# Tuning a nanobody against a DsbA family protein

The target is a DsbA family protein from a Flavobacteriales bacterium.

Target sequence: MFQKLTLTLLLAMSFSWLQAQNPVIIYIGDPMCSWCYGFAPEISELKDALPDYEFKLVMGGLRPGGTETNKDLGEFLAHHWKDVEKRTNQPFNYDILKDESLVYDTEPACRAVVVARKMNPEIELDFFKAVQTAFYVDGANMRSVETFISIAQDFGLDTTEYKKLFESEDVRYETNADFQLSSEMGVRGFPSVVIRHDGQLFMVANGYTSSDDLIKTINKVVGSNE

Starting nanobody, numbered sequentially along the chain: QVQLVETGGGLVQAGGSLRLSCAASGNTSSIIAMGWFRQAPGKQRELVAAISNGGATEYADSVKGRFTISRDNTKGSVYLQMNSLKPEDTAVYYCAALTPLSPRLLLIYWGRGTQVTVSS

None of these binders has been made or tested, so every structure and outcome here is a computed prediction.

## CDR3 and the patch around target Phe15

Round 1: What happens on mutating the binder's alanine 50 to leucine and leucine 101 to arginine?

Prediction: The pair binds worse, so the starting design remains the reference, the best design so far. Ala50 in CDR2 touches target Leu11 and Phe15, while Leu101 in CDR3 rests on target Leu181 and Glu184. The variant cannot be placed reliably, and neither mutation can be blamed alone.

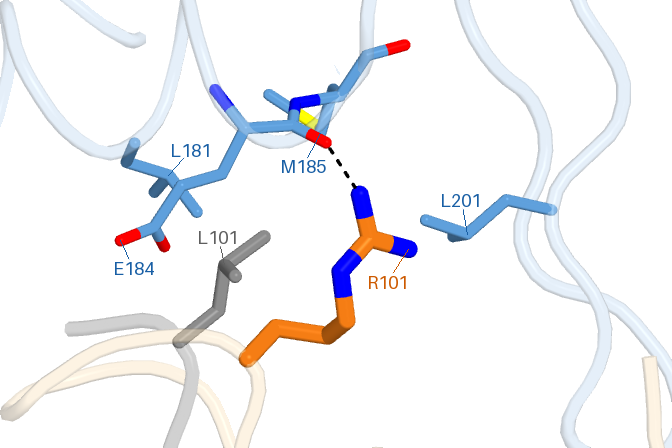
Leucine 101 to arginine, with the old side chain gray, the new one orange, and target Leu181, Glu184, Met185 and Leu201 blue. Dashes in these pictures mark polar contacts in a single prediction; some don't hold up in repeat predictions, and the text doesn't count them.

Round 2: What about leucine 105 to phenylalanine in CDR3?

Prediction: The effect is negative. Leu105 lies against target Ile26 and Arg196, both on strands. A rigid ring may be hard to fit in this particular design, though there is no dependable pose to check.

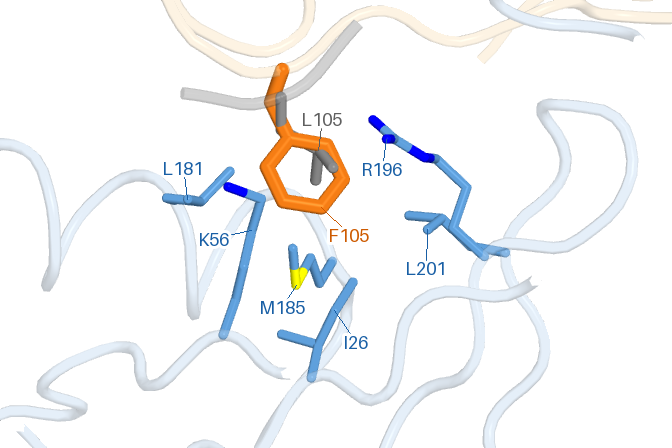
Leucine 105 to phenylalanine near target Ile26, Lys56 and Arg196.

Round 3: How does alanine 96 to arginine fare?

Prediction: It binds worse. Ala96, at the base of CDR3, meets target Phe15. The variant's placement is uncertain, but a long, charged side chain probably suits this nonpolar contact less than a methyl group does.

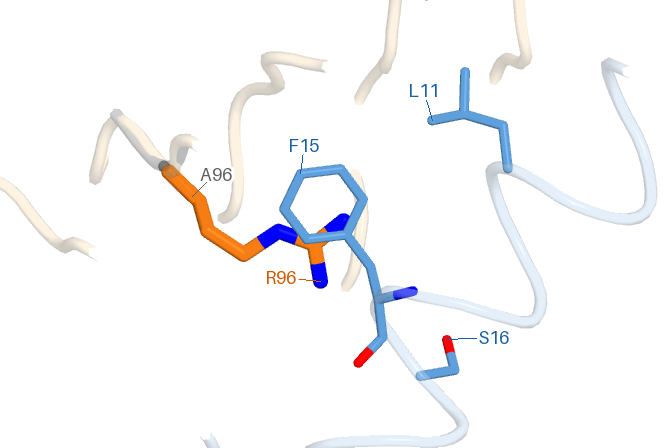
Alanine 96 to arginine, laid onto the earlier pose beside target Leu11, Phe15 and Ser16.

Round 4: What does leucine 101 to alanine do?

Prediction: Binding gets worse, and no reliable pose emerges. Alanine presumably lacks the reach that lets leucine cover Leu181 and Glu184 on a target helix.

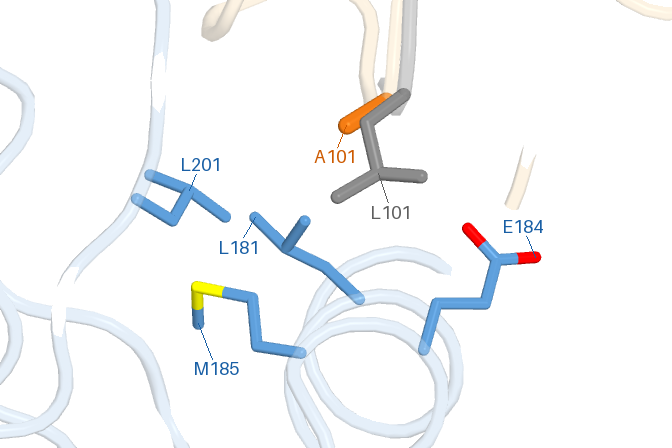
Leucine 101 to alanine opposite target Leu181 and Glu184.

Round 5: And isoleucine 108 to leucine, late in CDR3?

Prediction: Binding is about the same, and the reference keeps isoleucine. Both isomers contact target Phe15 and Leu18 and form a backbone-to-backbone hydrogen bond with target Gly199. Packing against Gly199 drops away, while binder Leu47 picks up Phe15. Either hydrophobic shape seems acceptable.

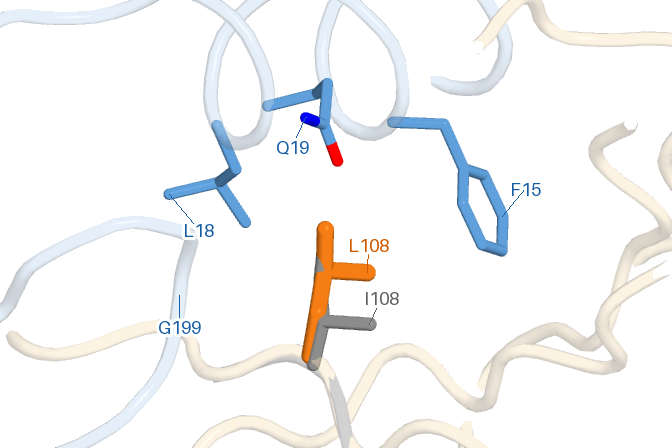
Isoleucine 108 to leucine among target Phe15, Leu18, Gln19 and Gly199.

## CDR1 and CDR3

Round 6: What comes of glycine 35 to alanine with leucine 107 to phenylalanine?

Prediction: The combined effect is negative. Gly35 in CDR1 only grazes target Phe15, and Leu107 in CDR3 sits against target Arg196 and Leu201. Both mutations add bulk, but the variant has no trustworthy pose and their effects cannot be separated.

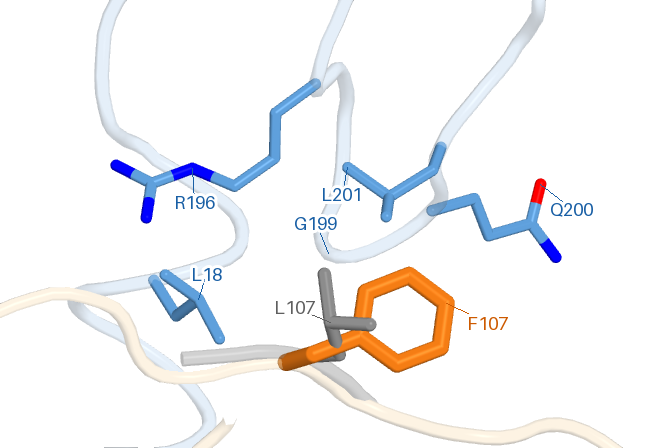
Leucine 107 to phenylalanine beside target Arg196 and Leu201.

Round 7: What about glycine 35 to tyrosine alone?

Prediction: It binds worse. Glycine has no side chain yet already brushes target Phe15, so there may be little room for a phenol ring. With the bound arrangement unresolved, crowding remains an inference.

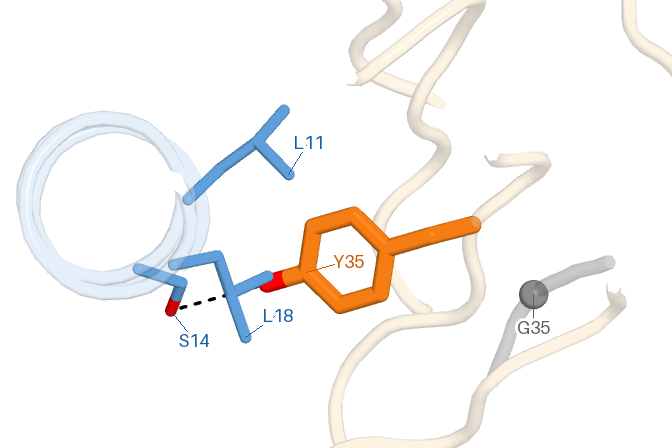
Glycine 35 to tyrosine near target Leu11, Ser14 and Leu18.

Round 8: How does isoleucine 108 to glutamate compare?

Prediction: The effect is negative, with no convincing pose. Glutamate would bring a charge against target Phe15 and Leu18, which cannot replace the water around it. Since leucine is tolerated, the position appears to need a hydrophobic side chain.

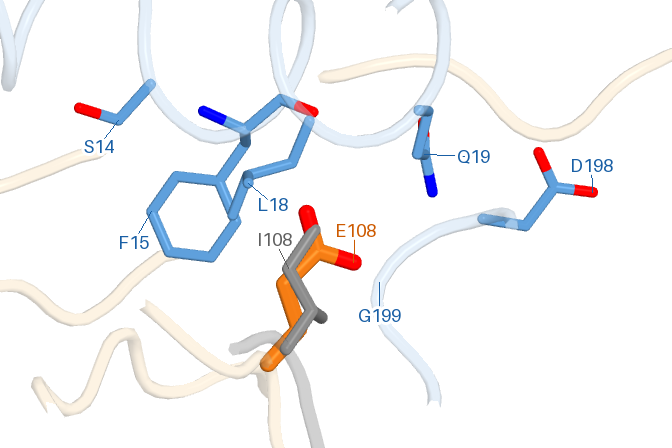
Isoleucine 108 to glutamate near target Phe15, Leu18, Asp198 and Gly199.

Round 9: What follows from alanine 33 to glutamate plus serine 102 to glycine?

Prediction: This design binds far better and becomes the reference. In CDR1, Glu33 keeps alanine's contact with target Phe15 and adds a hydrogen bond to its backbone. In CDR3, Ser102 leans on target Leu181, whereas Gly102 merely skims target Glu184.

Binder Leu98 also gains target Ser14 and Leu18, and binder Pro103 gains target Ala177, while binder Leu105 and Trp110 lose target Arg196 and Gln19, respectively. The hydrogen bond or glycine's backbone freedom could be helping, but the mutations arrive together and neither can claim the gain.

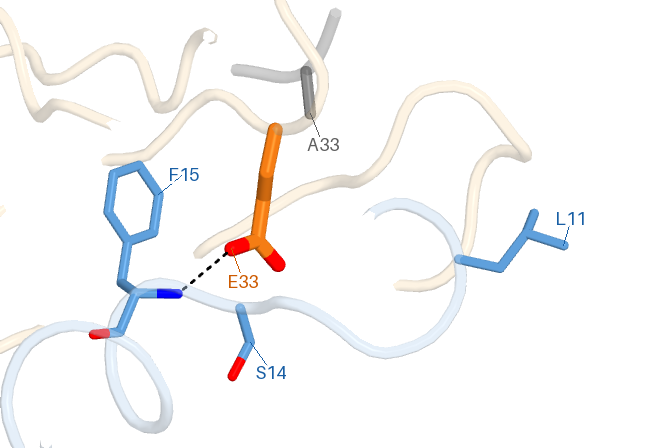
Alanine 33 to glutamate beside target Leu11, Ser14 and Phe15.

Round 10: What about glycine 35 to phenylalanine with arginine 104 to asparagine?

Prediction: The pair binds far worse and cannot be placed with confidence. Arg104 in CDR3 forms a salt bridge with target Asp178, hydrogen-bonds to the backbone of target Leu57, and lies against target Arg117 despite their like charges. Short, neutral asparagine cannot make that salt bridge. However, a ring at position 35 is already unfavorable in round 7, so either mutation could be responsible.

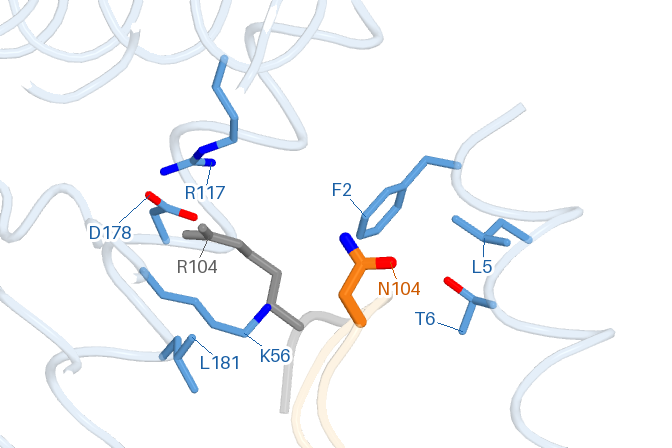
Arginine 104 to asparagine, laid onto the earlier pose near target Lys56, Arg117 and Asp178.

## CDR2

Round 11: What does asparagine 53 to serine do?

Prediction: It binds better, and Ser53 joins the reference. Neither side chain touches the target consistently, and the only change in contacts is that binder Pro103 leaves target Ala177. The contacts do not explain this gain.

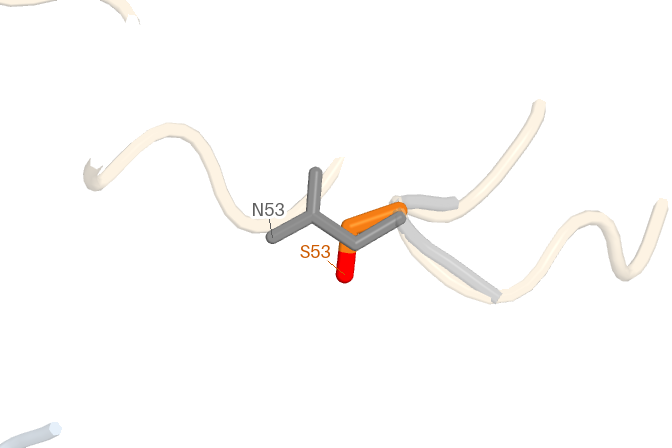
Asparagine 53 to serine, with no target residue near enough to draw.

Round 12: How does glutamate 58 to lysine fare?

Prediction: The effect is positive, and Lys58 is carried forward. Glu58 hardly reaches target Ser16, but lysine settles against target Met13 and Ser14, and the pose shifts. Binder Glu33 leaves target Ser14 and Phe15 to pack against and hydrogen-bond with target Trp17, which framework Phe37 of the binder now meets too.

No new salt bridge appears, so the benefit may come from lysine's long hydrocarbon stem lying against methionine, or from the rearrangement around tryptophan.

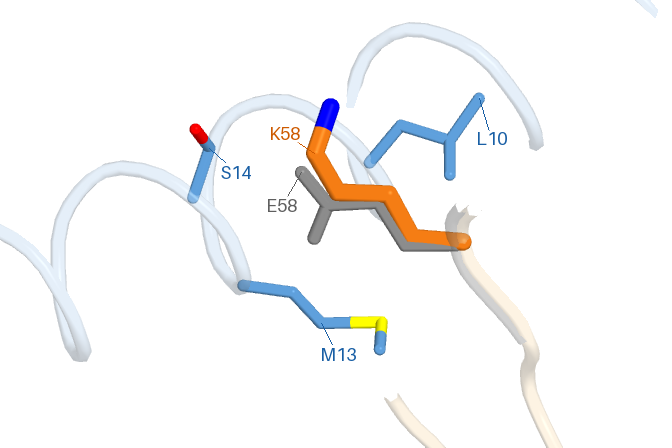
Glutamate 58 to lysine, with the old binder laid onto the new pose beside target Leu10, Met13 and Ser14.

## The surfaces around target Trp17 and Leu181

Round 13: What happens with leucine 98 to proline in CDR3?

Prediction: The effect is strongly negative. Leu98 covers target Ser16 and Trp17, while proline keeps only Trp17, and binder Lys58 loses target Ser14. New contacts, including a hydrogen bond from binder Glu33 to target Ser16, do not compensate. Proline has less reach and no backbone NH, and its ring may strain the base of the loop.

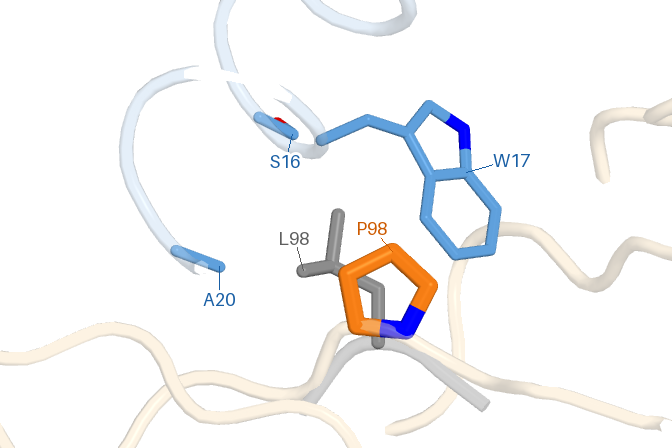
Leucine 98 to proline beside target Ser16, Trp17 and Ala20.

Round 14: What about arginine 104 to tryptophan?

Prediction: Binding is essentially unchanged, so Arg104 stays. Tryptophan gives up the salt bridge to target Asp178 and the hydrogen bond to target Leu57, resting instead on target Ile26, Lys56 and Leu181. Binder Leu105 trades target Lys56 and Leu181 for Arg196 and Leu201. Broad packing, plus relief from the like charge of target Arg117, may offset the lost polar bonds.

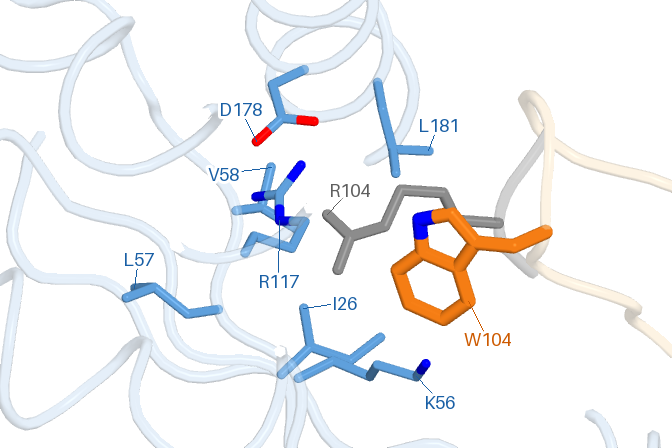
Arginine 104 to tryptophan among target Ile26, Lys56, Arg117, Asp178 and Leu181.

Round 15: What does leucine 105 to phenylalanine do in the current reference?

Prediction: The effect is neutral, and leucine is retained. The ring keeps leucine's contacts with target Ile26, Lys56 and Leu181 and adds Val58, while binder Leu101 swaps target Glu184 for Met185. The same mutation is unfavorable in round 2, which suggests that room for the ring depends on the rest of the design.

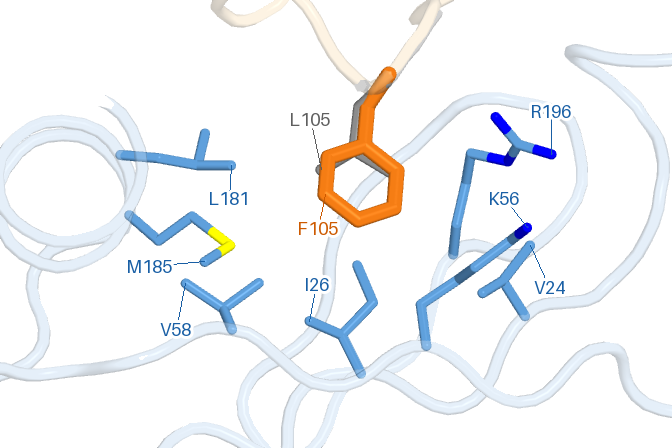
Leucine 105 to phenylalanine among target Ile26, Lys56, Val58 and Leu181.

Round 16: How does glycine 102 to leucine compare?

Prediction: It binds worse. Where glycine scarcely meets target Glu184, leucine contacts target Gln180 and Leu181. But binder Leu105 exchanges target Leu181 for Arg196, and binder Lys58 loses target Ser14. The added bulk may displace a useful neighbor, or the loop may need glycine's flexibility.

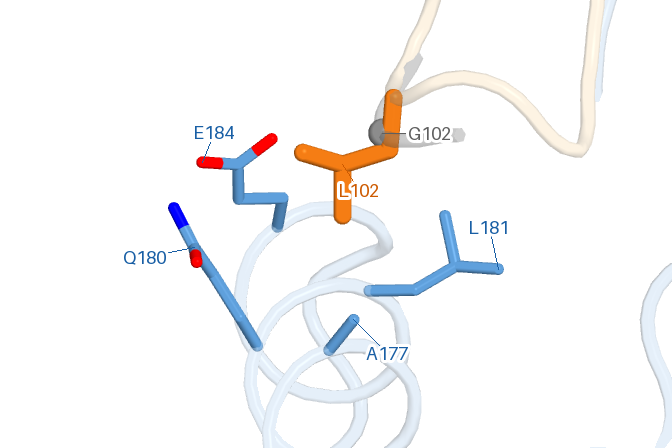
Glycine 102 to leucine beside target Ala177, Gln180, Leu181 and Glu184.

Round 17: And glutamate 33 to aspartate in CDR1?

Prediction: Binding stays about level, and the reference keeps Glu33. The shorter acid still touches target Trp17 but loses the hydrogen bond to it and the contact with target Met13. Binder Ala50 gains a contact with Trp17. Either that compensates or the hydrogen bond contributes little.

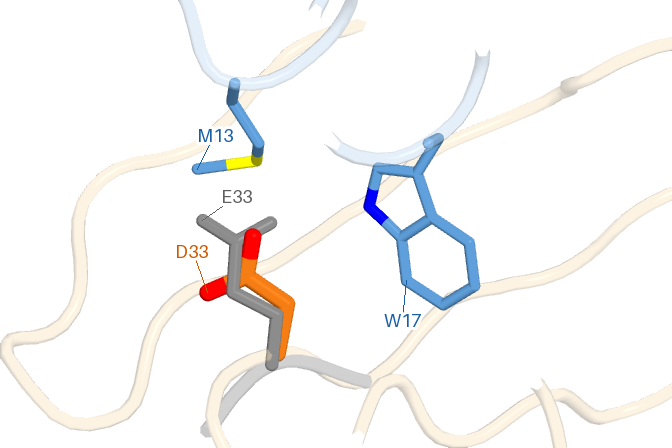
Glutamate 33 to aspartate beside target Met13 and Trp17.

## The whole interface

The best design is the reference from round 12, predicted to bind far better than the start, with a confidently modelled interface. It carries alanine 33 to glutamate, asparagine 53 to serine, glutamate 58 to lysine and serine 102 to glycine.

Final sequence: QVQLVETGGGLVQAGGSLRLSCAASGNTSSIIEMGWFRQAPGKQRELVAAISSGGATKYADSVKGRFTISRDNTKGSVYLQMNSLKPEDTAVYYCAALTPLGPRLLLIYWGRGTQVTVSS

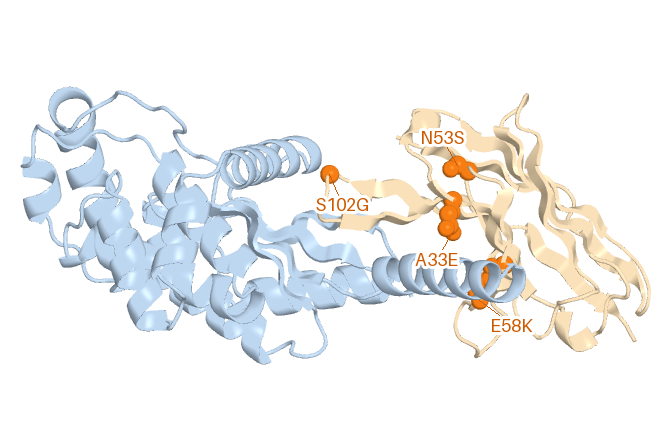
The final complex, with the target pale blue, the binder pale orange and side chains that differ from the start as orange spheres.

The predictions favor a largely hydrophobic cradle for target Trp17, built from binder Phe37, a small Ala96, Leu98, and isoleucine or leucine at 108. Either acid serves at binder position 33. Lysine is preferred at 58, against target Met13 and Ser14, and serine at 53, for reasons the contacts leave open.

Along CDR3, they favor leucine at 101 against target Leu181, glycine at 102, and leucine or phenylalanine at 105 in the final setting. Position 104 accepts either arginine's polar bonds or tryptophan's packing. Binder Leu106 and Ile108 hold target Arg196 and Gly199 through backbone hydrogen bonds, with binder Leu107 and Trp110 packing alongside.

The changes to avoid, on these predictions, are arginine at 96, glutamate at 108, proline at 98, bulky side chains at 35 or 102, and trimming Leu101 to alanine.